Researcher: The target is carbamate kinase: MLEGVAAVIDKDYASSLLARALGADLLLISTAVECAYRNFGRPEQEPLRTITASEGDQLIREGHFAAGSMLPKIRASIEFVRANGGIAIITDPPNITRALRGETGTRIIPD

The starting binder is: MKKNYYELESGSGLPIVIYQDEDGNIIIEMYEPDEPEPLNIIIFKPDSSYEEVLKKVKEIAKLI

A model of the two together, with the target as the first chain:
Amino acid sequence: MLEGVAAVIDKDYASSLLARALGADLLLISTAVECAYRNFGRPEQEPLRTITASEGDQLIREGHFAAGSMLPKIRASIEFVRANGGIAIITDPPNITRALRGETGTRIIPD
Amino acid sequence: MKKNYYELESGSGLPIVIYQDEDGNIIIEMYEPDEPEPLNIIIFKPDSSYEEVLKKVKEIAKLI
């Protein structure tokens, strides 16, 4: 349901919706971790630096992201990238500036 | 240095700010209530119209 004072809209979806509708060039989504990881929570976990929208879809299908946290952020990023041709970035607040410079975080780019 | 700083709330009460940075980029930050760091940051290159972006932000923010 997308109504009410505190709106039940998912915040990650709202971020993508705003960025897409406005025609933005870049969307950065803040999270609790410096970057997204493949195999999150498993011994073979490793950081994702730069991925395409299609690679992001494949990683979703393979179950690499936690459903209640990173998954919606990856989905929102892919939606933005595909709609606008821009770049999405995922990182945590201390690293926002570095991530904007391409020094850390996860970048999602067009195919 | 932030220029053209403007604040609003989304329809659900999320604080949103819009401003231009020193390079002329248009920056939009959306926050969780009472959080000091943005939930997300949305950027437009300097060739975008600040007035047009602000107008759209005011319209779209009501829906989120």

Modeller: The structures and binding effects here are computed predictions, so experiments might show something different.

Researcher: The first step makes binder edits E32F, F44H and K45Q. Glu32 forms a salt bridge with target Lys11, Phe44 lies against target Leu22, Gly23 and Ala24, and Lys45 contacts target Asp25. Which is predicted to bind more tightly, this variant or the start?

Modeller: The start, by a wide predicted margin, so it stays. The variant cannot be placed reliably on the target. Losing the salt bridge and a hydrophobic ring together may be responsible, but the edits cannot be separated.

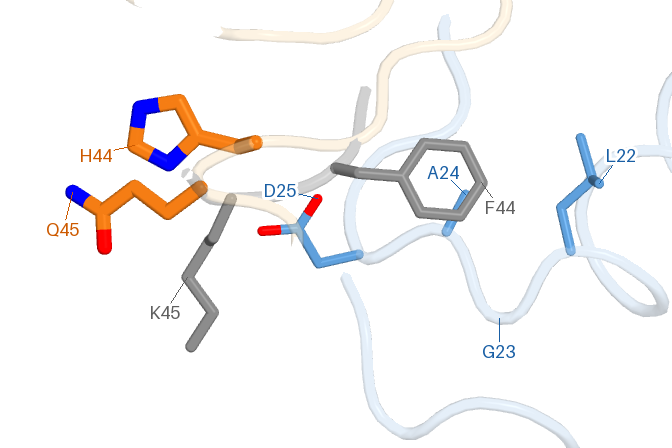
Binder edits F44H and K45Q, with old side chains gray and new ones orange, beside target Leu22, Gly23, Ala24 and Asp25 in blue. Each close-up shows one of several predicted models, with close polar atoms joined by dashes; the text follows the consensus of the predictions, so the two can differ.

Researcher: E32G alone removes the loop side chain that pairs with target Lys11. Is complex formation favoured or disfavoured?

Modeller: Disfavoured in the prediction, and the edit is dropped. Gly32 makes no lasting target contact. The cost could come from the missing charge pair or a floppier loop.

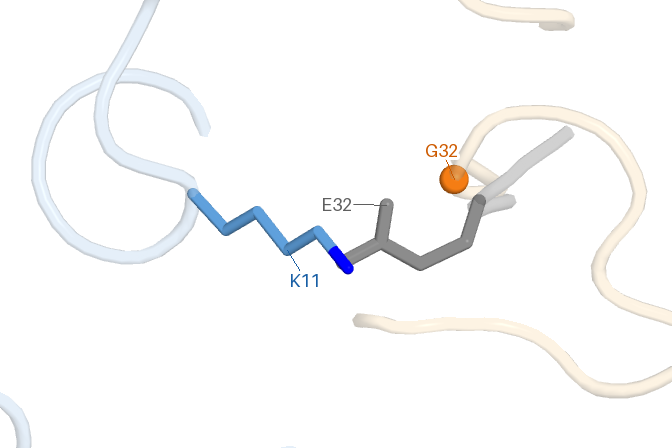
Binder edit E32G beside target Lys11.

Researcher: E32A changes that same residue, alongside helix edits K56S and L63K. Lys56 rests on target Leu22, and Leu63 grazes target Ile9. Does this hurt or help?

Modeller: Neither, as modelled, so the start stays. Ala32 and Lys63 have no stable target contacts, Ser56 only brushes target Leu22, and binder Ile64 gains target Leu17. The salt bridge looks dispensable, suggesting glycine's flexibility is the earlier problem, though the other edits could be compensating.

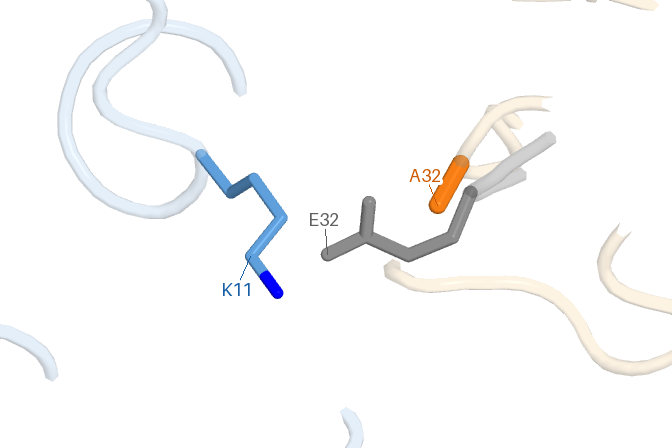
Binder edit E32A beside target Lys11.

Researcher: Binder Gly11 sits in a loop with no persistent target contact. Does G11I cost us anything?

Modeller: Yes, predicted binding is weaker, so glycine stays. Ile11 also fails to engage the target. Binder Asn40 gains target Leu27, while binder Leu14 loses target Lys11. A branched side chain may distort the loop.

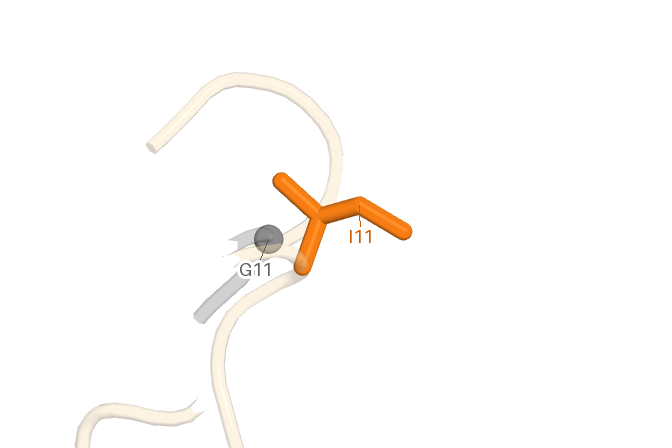
Binder edit G11I, with no target residue close enough to draw.

Researcher: G11D puts a charge at that same non-contacting position. Is modelled binding up, down or flat?

Modeller: Down, by prediction, and glycine stays again. Asp11 finds no target partner, and binder Leu14 again loses target Lys11. Since two such different replacements both suffer, the loop probably prefers a backbone shape that glycine adopts easily.

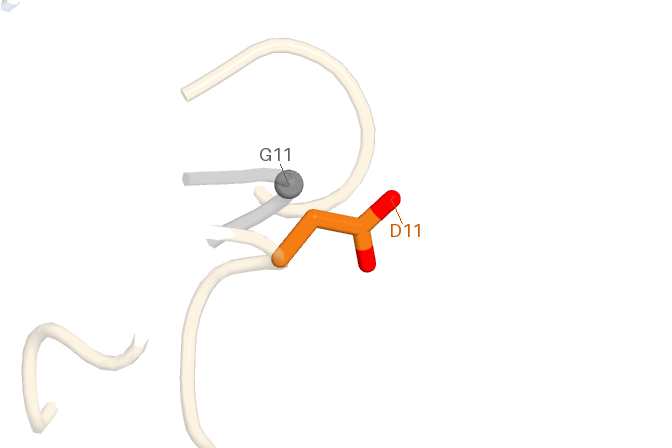
Binder edit G11D, with no target residue close enough to draw.

Researcher: Binder Leu39, in the loop before the fourth strand, leans on target Lys11 and shares a backbone hydrogen bond with target Ser30. Does L39P improve computed binding?

Modeller: Yes, predicted binding rises greatly, making this the best design so far. Pro39 only skims those residues, but its surroundings shift. Binder Pro38 gains a backbone hydrogen bond to target Lys11, and binder Glu32 trades its salt bridge for a bond to that lysine's backbone. Binder Met30 also reaches target Leu18. Proline's restricted backbone may hold the loop in a better-fitting shape.

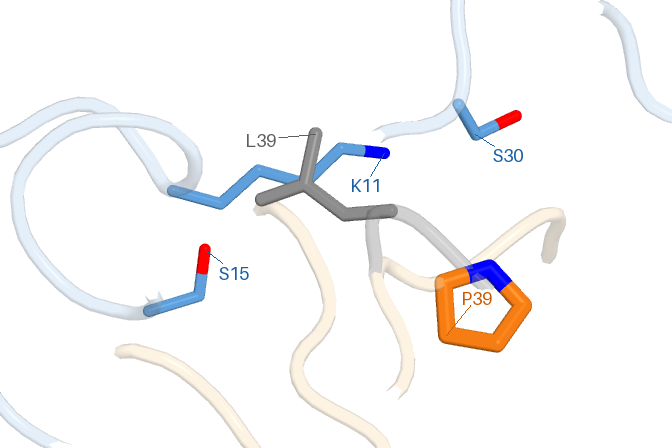
Binder edit L39P near target Lys11, Ser15 and Ser30.

Researcher: Now add Y31F, N40Y and I41E. Tyr31 grazes target Lys11, and Asn40 hydrogen-bonds to target Lys11, Asp12, Ser15 and Ser30. Ile41 pairs with the backbone of target Leu28 and touches target Ile96. Which is expected to bind more tightly, this or the best design so far?

Modeller: The best design so far is predicted to be far tighter, and it stays. Phe31 changes little, but Tyr40 keeps only the hydrogen bond to target Asp12, and Glu41 loses target Ile96. Disrupting a polar network and putting charge against a hydrophobic surface could both contribute.

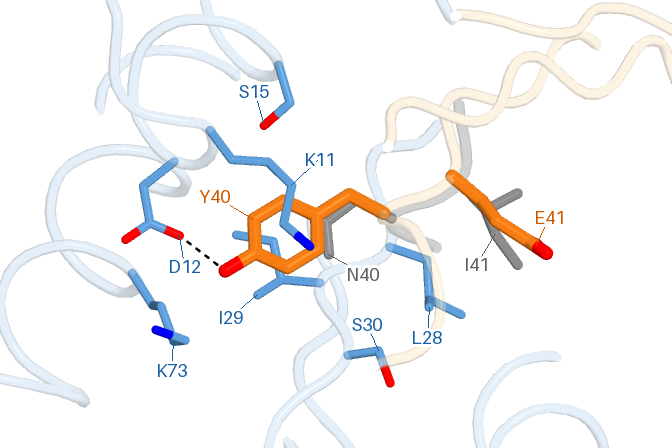
Binder edits N40Y and I41E among target Lys11, Asp12, Ser15, Leu28 and Ser30.

Researcher: Binder Ile28, on the third strand, lightly touches target Leu18 and Leu22. Does I28Q favour or disfavour the complex?

Modeller: It strongly disfavours the modelled complex and is discarded. Gln28 rests on target Leu18, but binder Met30 and Ile42 both lose that leucine. Isoleucine probably supports a hydrophobic cluster that a polar amide unsettles.

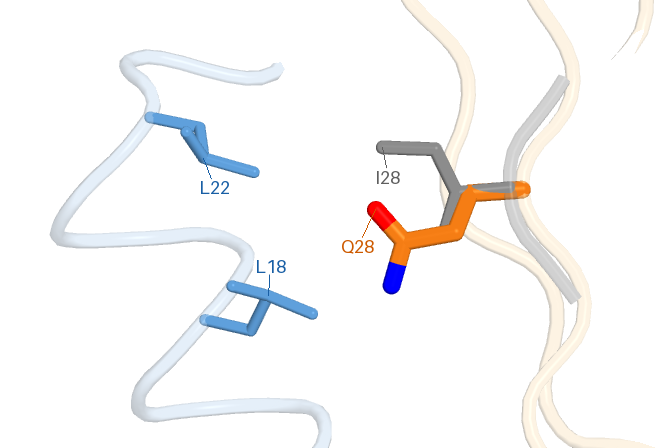
Binder edit I28Q near target Leu18 and Leu22.

Researcher: Do the strand edits L14Y, I43E and F44Y hurt or help? Leu14 brushes target Ile9, Asp10, Lys11 and Ala14. Ile43 pairs with the backbone of target Asp25 and Leu26, and Phe44 covers target Leu22 through Ala24.

Modeller: Neither, in the prediction, so none is kept. Tyr14 hydrogen-bonds to the backbone of target Ile9 and Lys11, and Glu43 preserves the strand pairing, which needs only backbone atoms. Tyr44 retains just target Ala24. Gains and losses may cancel.

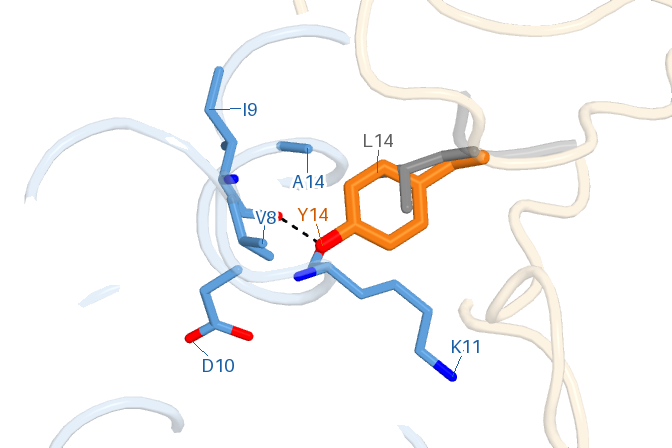
Binder edit L14Y beside target Val8, Ile9, Asp10, Lys11 and Ala14.

Researcher: Is there a cost to S12A, F44W and K45L? Ser12, in a loop, touches target Ile9, while Phe44 and Lys45 span target Leu22 through Asp25.

Modeller: Yes, computed binding weakens, and the edits are dropped. All three new residues keep the old contacts, so the contacts do not explain the loss.

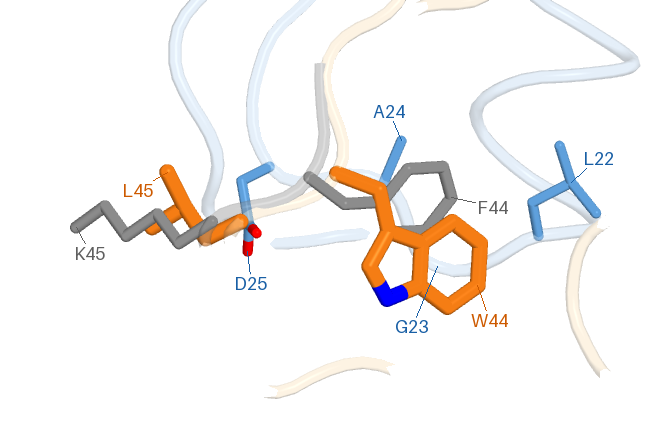
Binder edits F44W and K45L beside target Leu22, Gly23, Ala24 and Asp25.

Researcher: Up, down or flat for I28Y, K45H and K56L? Ile28 skims target Leu18 and Leu22, Lys45 meets target Asp25, and Lys56 lies on target Leu22.

Modeller: Sharply down in the prediction, so none carries forward. Tyr28 presses on both leucines, and Leu56 keeps its contact. His45 holds the backbone bond to target Asp25 but loses the packing. Crowding by tyrosine is plausible, though this step does not isolate it.

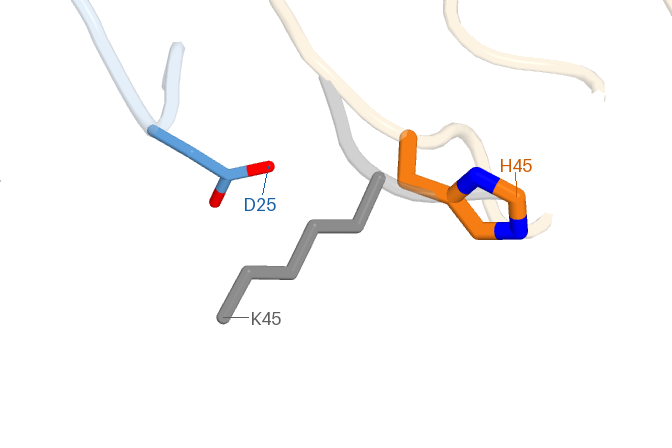
Binder edit K45H beside target Asp25.

Researcher: Are E35S, I42H and K56Q predicted to make it bind better? Loop residue Glu35 has no regular target partner, Ile42 on the fourth strand sits against target Ser15, Leu18 and Ala19, and Lys56 touches target Leu22.

Modeller: No, it is predicted to bind far worse, and the edits are set aside. Ser35 stays uninvolved and Gln56 keeps its contact. His42 adds target Leu27 and a hydrogen bond to the backbone of target Ser15. Burying a polar ring in this largely hydrophobic spot may cost more than those contacts repay.

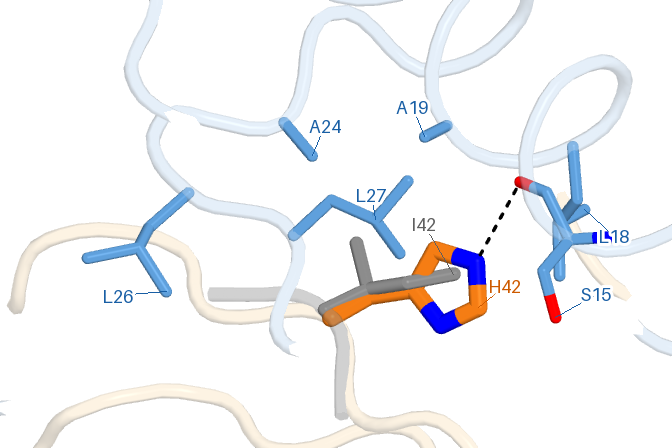
Binder edit I42H among target Ser15, Leu18, Ala19 and Leu27.

Researcher: Next come M30L, P38F and I60V. Met30, on the third strand, touches target Ala14, Ser15 and Leu18. Loop residue Pro38 meets target Lys11 and Pro93, and helix residue Ile60 meets target Leu18, Ala21 and Leu22. Is this variant or the best design so far expected to be tighter?

Modeller: The variant is predicted to be tighter and becomes the best design so far. Phe38 spreads over target Thr31, Ala32 and Pro93, and both it and Pro39 gain backbone hydrogen bonds to target Ser30. Leu30 sits on target Lys11 and Ala14, while Val60 gives up target Leu22. The ring may anchor the loop on a broader surface, but the credit belongs to the three edits together.

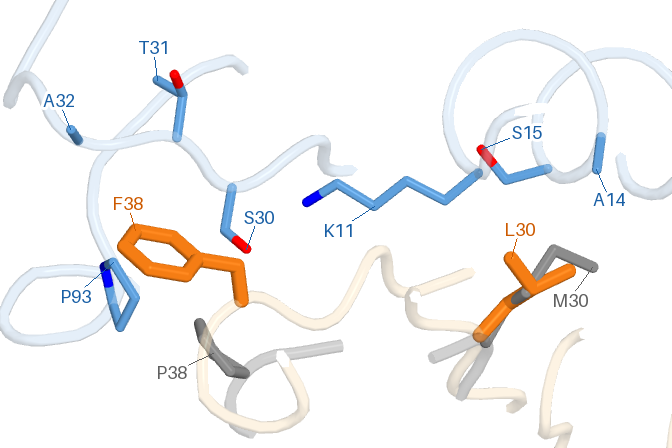
Binder edits P38F and M30L with target Lys11, Ala14, Ser30, Thr31, Ala32 and Pro93.

Researcher: On that design, binder Lys3 lies in a loop without a settled target contact. Does K3R favour or disfavour complex formation?

Modeller: Neither, as computed, and it is not kept. Arg3 is equally uninvolved, as seems reasonable for a charge-preserving swap outside the interface.

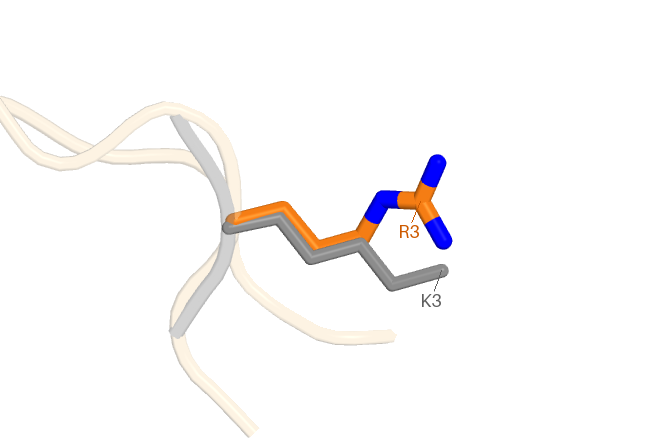
Binder edit K3R, with no target residue close enough to draw.

Researcher: Binder Pro39 now has a backbone hydrogen bond to target Ser30. Does P39T hurt or help?

Modeller: Neither, by prediction, so proline stays. Thr39 keeps that bond, although binder Ile41 and Ile43 lose packing against target Leu28 and Leu100, respectively. Proline's rigidity seems unnecessary in this setting, so the earlier gain may partly reflect removing leucine.

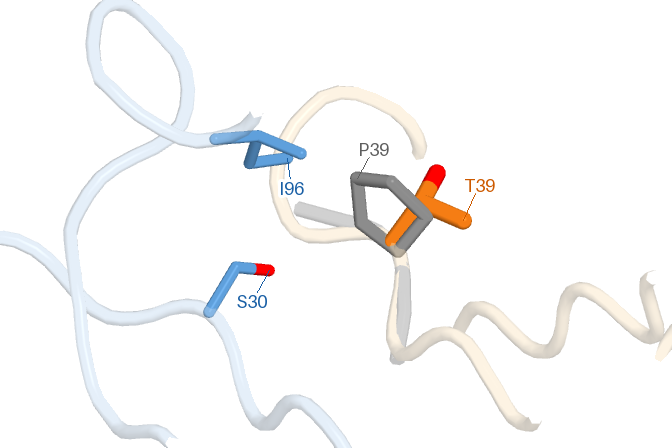
Binder edit P39T near target Ser30 and Ile96.

Researcher: Do Y19F, P39A and K56R cost anything? Tyr19, on the second strand, has no lasting target contact, Pro39 bonds to target Ser30, and Lys56 rests on target Leu22.

Modeller: No, modelled binding holds, but the best design so far stays. Phe19 remains uninvolved, Ala39 only grazes target Ser30, and Arg56 adds a hydrogen bond to the backbone of target Ala21. These positions appear tolerant, though small effects could offset each other.

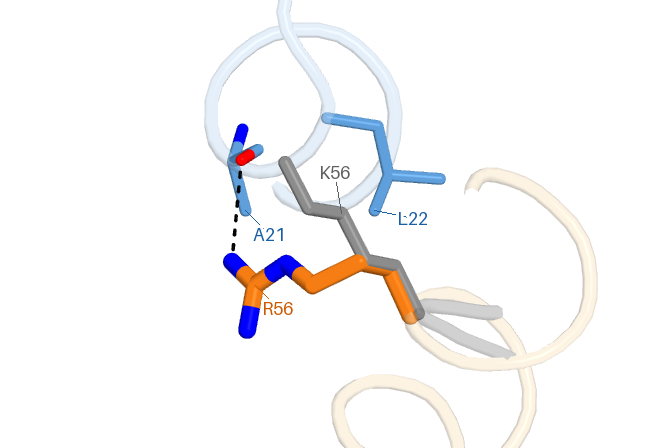
Binder edit K56R beside target Ala21 and Leu22.

Researcher: Up, down or flat for S12L, E32M and F44Y? Ser12 brushes target Ile9, Glu32 bonds to the backbone of target Lys11, and Phe44 covers target Leu22 through Ala24.

Modeller: Flat in the prediction, so none is adopted. Leu12 settles on target Ile9, Met32 on target Ile9 through Lys11, and Tyr44 on target Leu22, Ala24 and Asp25. Binder Lys45 loses target Asp25. New packing may balance the lost hydrogen bonds.

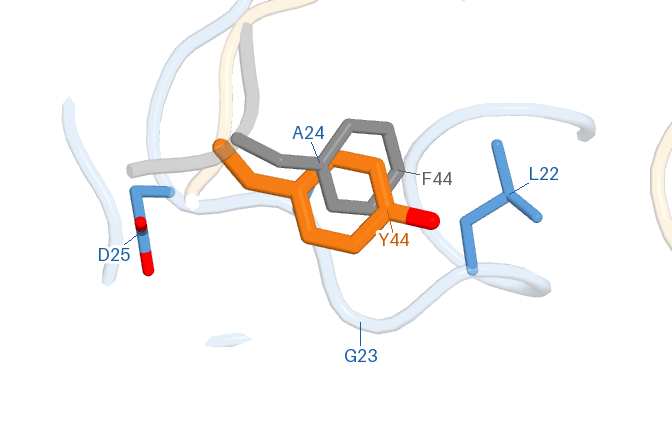
Binder edit F44Y beside target Leu22, Gly23, Ala24 and Asp25.

Researcher: Binder Phe38 lies across target Thr31, Ala32 and Pro93. Does F38Y improve modelled binding?

Modeller: No, predicted binding stays about the same, and phenylalanine remains. Tyr38 makes the same packing contacts and backbone bonds, so the hydroxyl appears to add nothing.

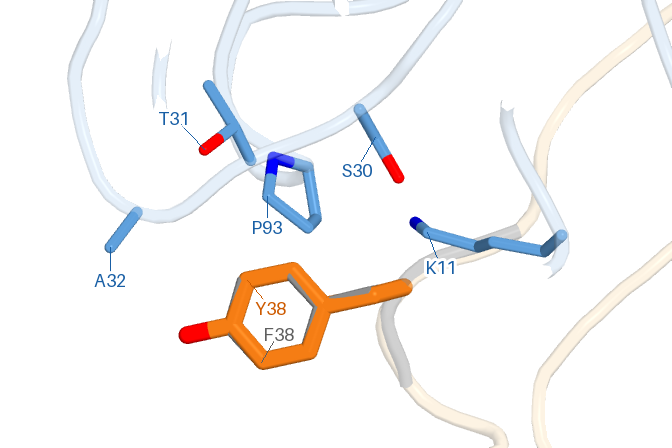
Binder edit F38Y with target Lys11, Ser30, Thr31, Ala32 and Pro93.

Researcher: Which design is best overall?

Modeller: The one carrying M30L, P38F, L39P and I60V. It is predicted to bind far better than the start, with a confidently modelled interface. Its sequence is: MKKNYYELESGSGLPIVIYQDEDGNIIIELYEPDEPEFPNIIIFKPDSSYEEVLKKVKEVAKLI

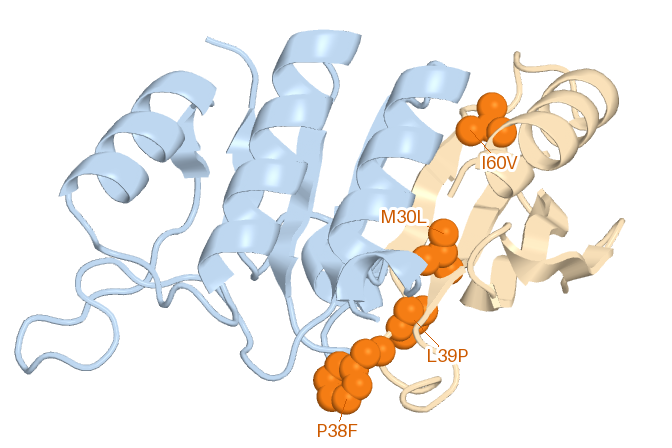
The final complex, with the target pale blue, the binder pale orange and side chains that differ from the start as orange spheres.

Researcher: What does this target want from a binder?

Modeller: The predictions favour a binder strand whose Ile41 and Ile43 pair with the backbone of target Asp25, Leu26 and Leu28. Binder position 40 suits a compact polar side chain, with asparagine linking target Lys11, Asp12, Ser15 and Ser30. Hydrophobic binder residues Leu30, Ile42, Phe44, Val60 and Ile64 cover the target helix from Ala14 to Leu22, probably supported by binder Ile28. In the binder loop, position 38 suits phenylalanine or tyrosine over target Thr31, Ala32 and Pro93. Position 39 favours proline over leucine, with threonine or alanine tolerated in the final design.

The predictions argue against replacing binder Gly11, or placing glycine at binder position 32 or glutamine at 28. Less certainly, because the edits come in groups, they also discourage tyrosine at 28 or 40, glutamate at 41, and histidine at 42 or 44.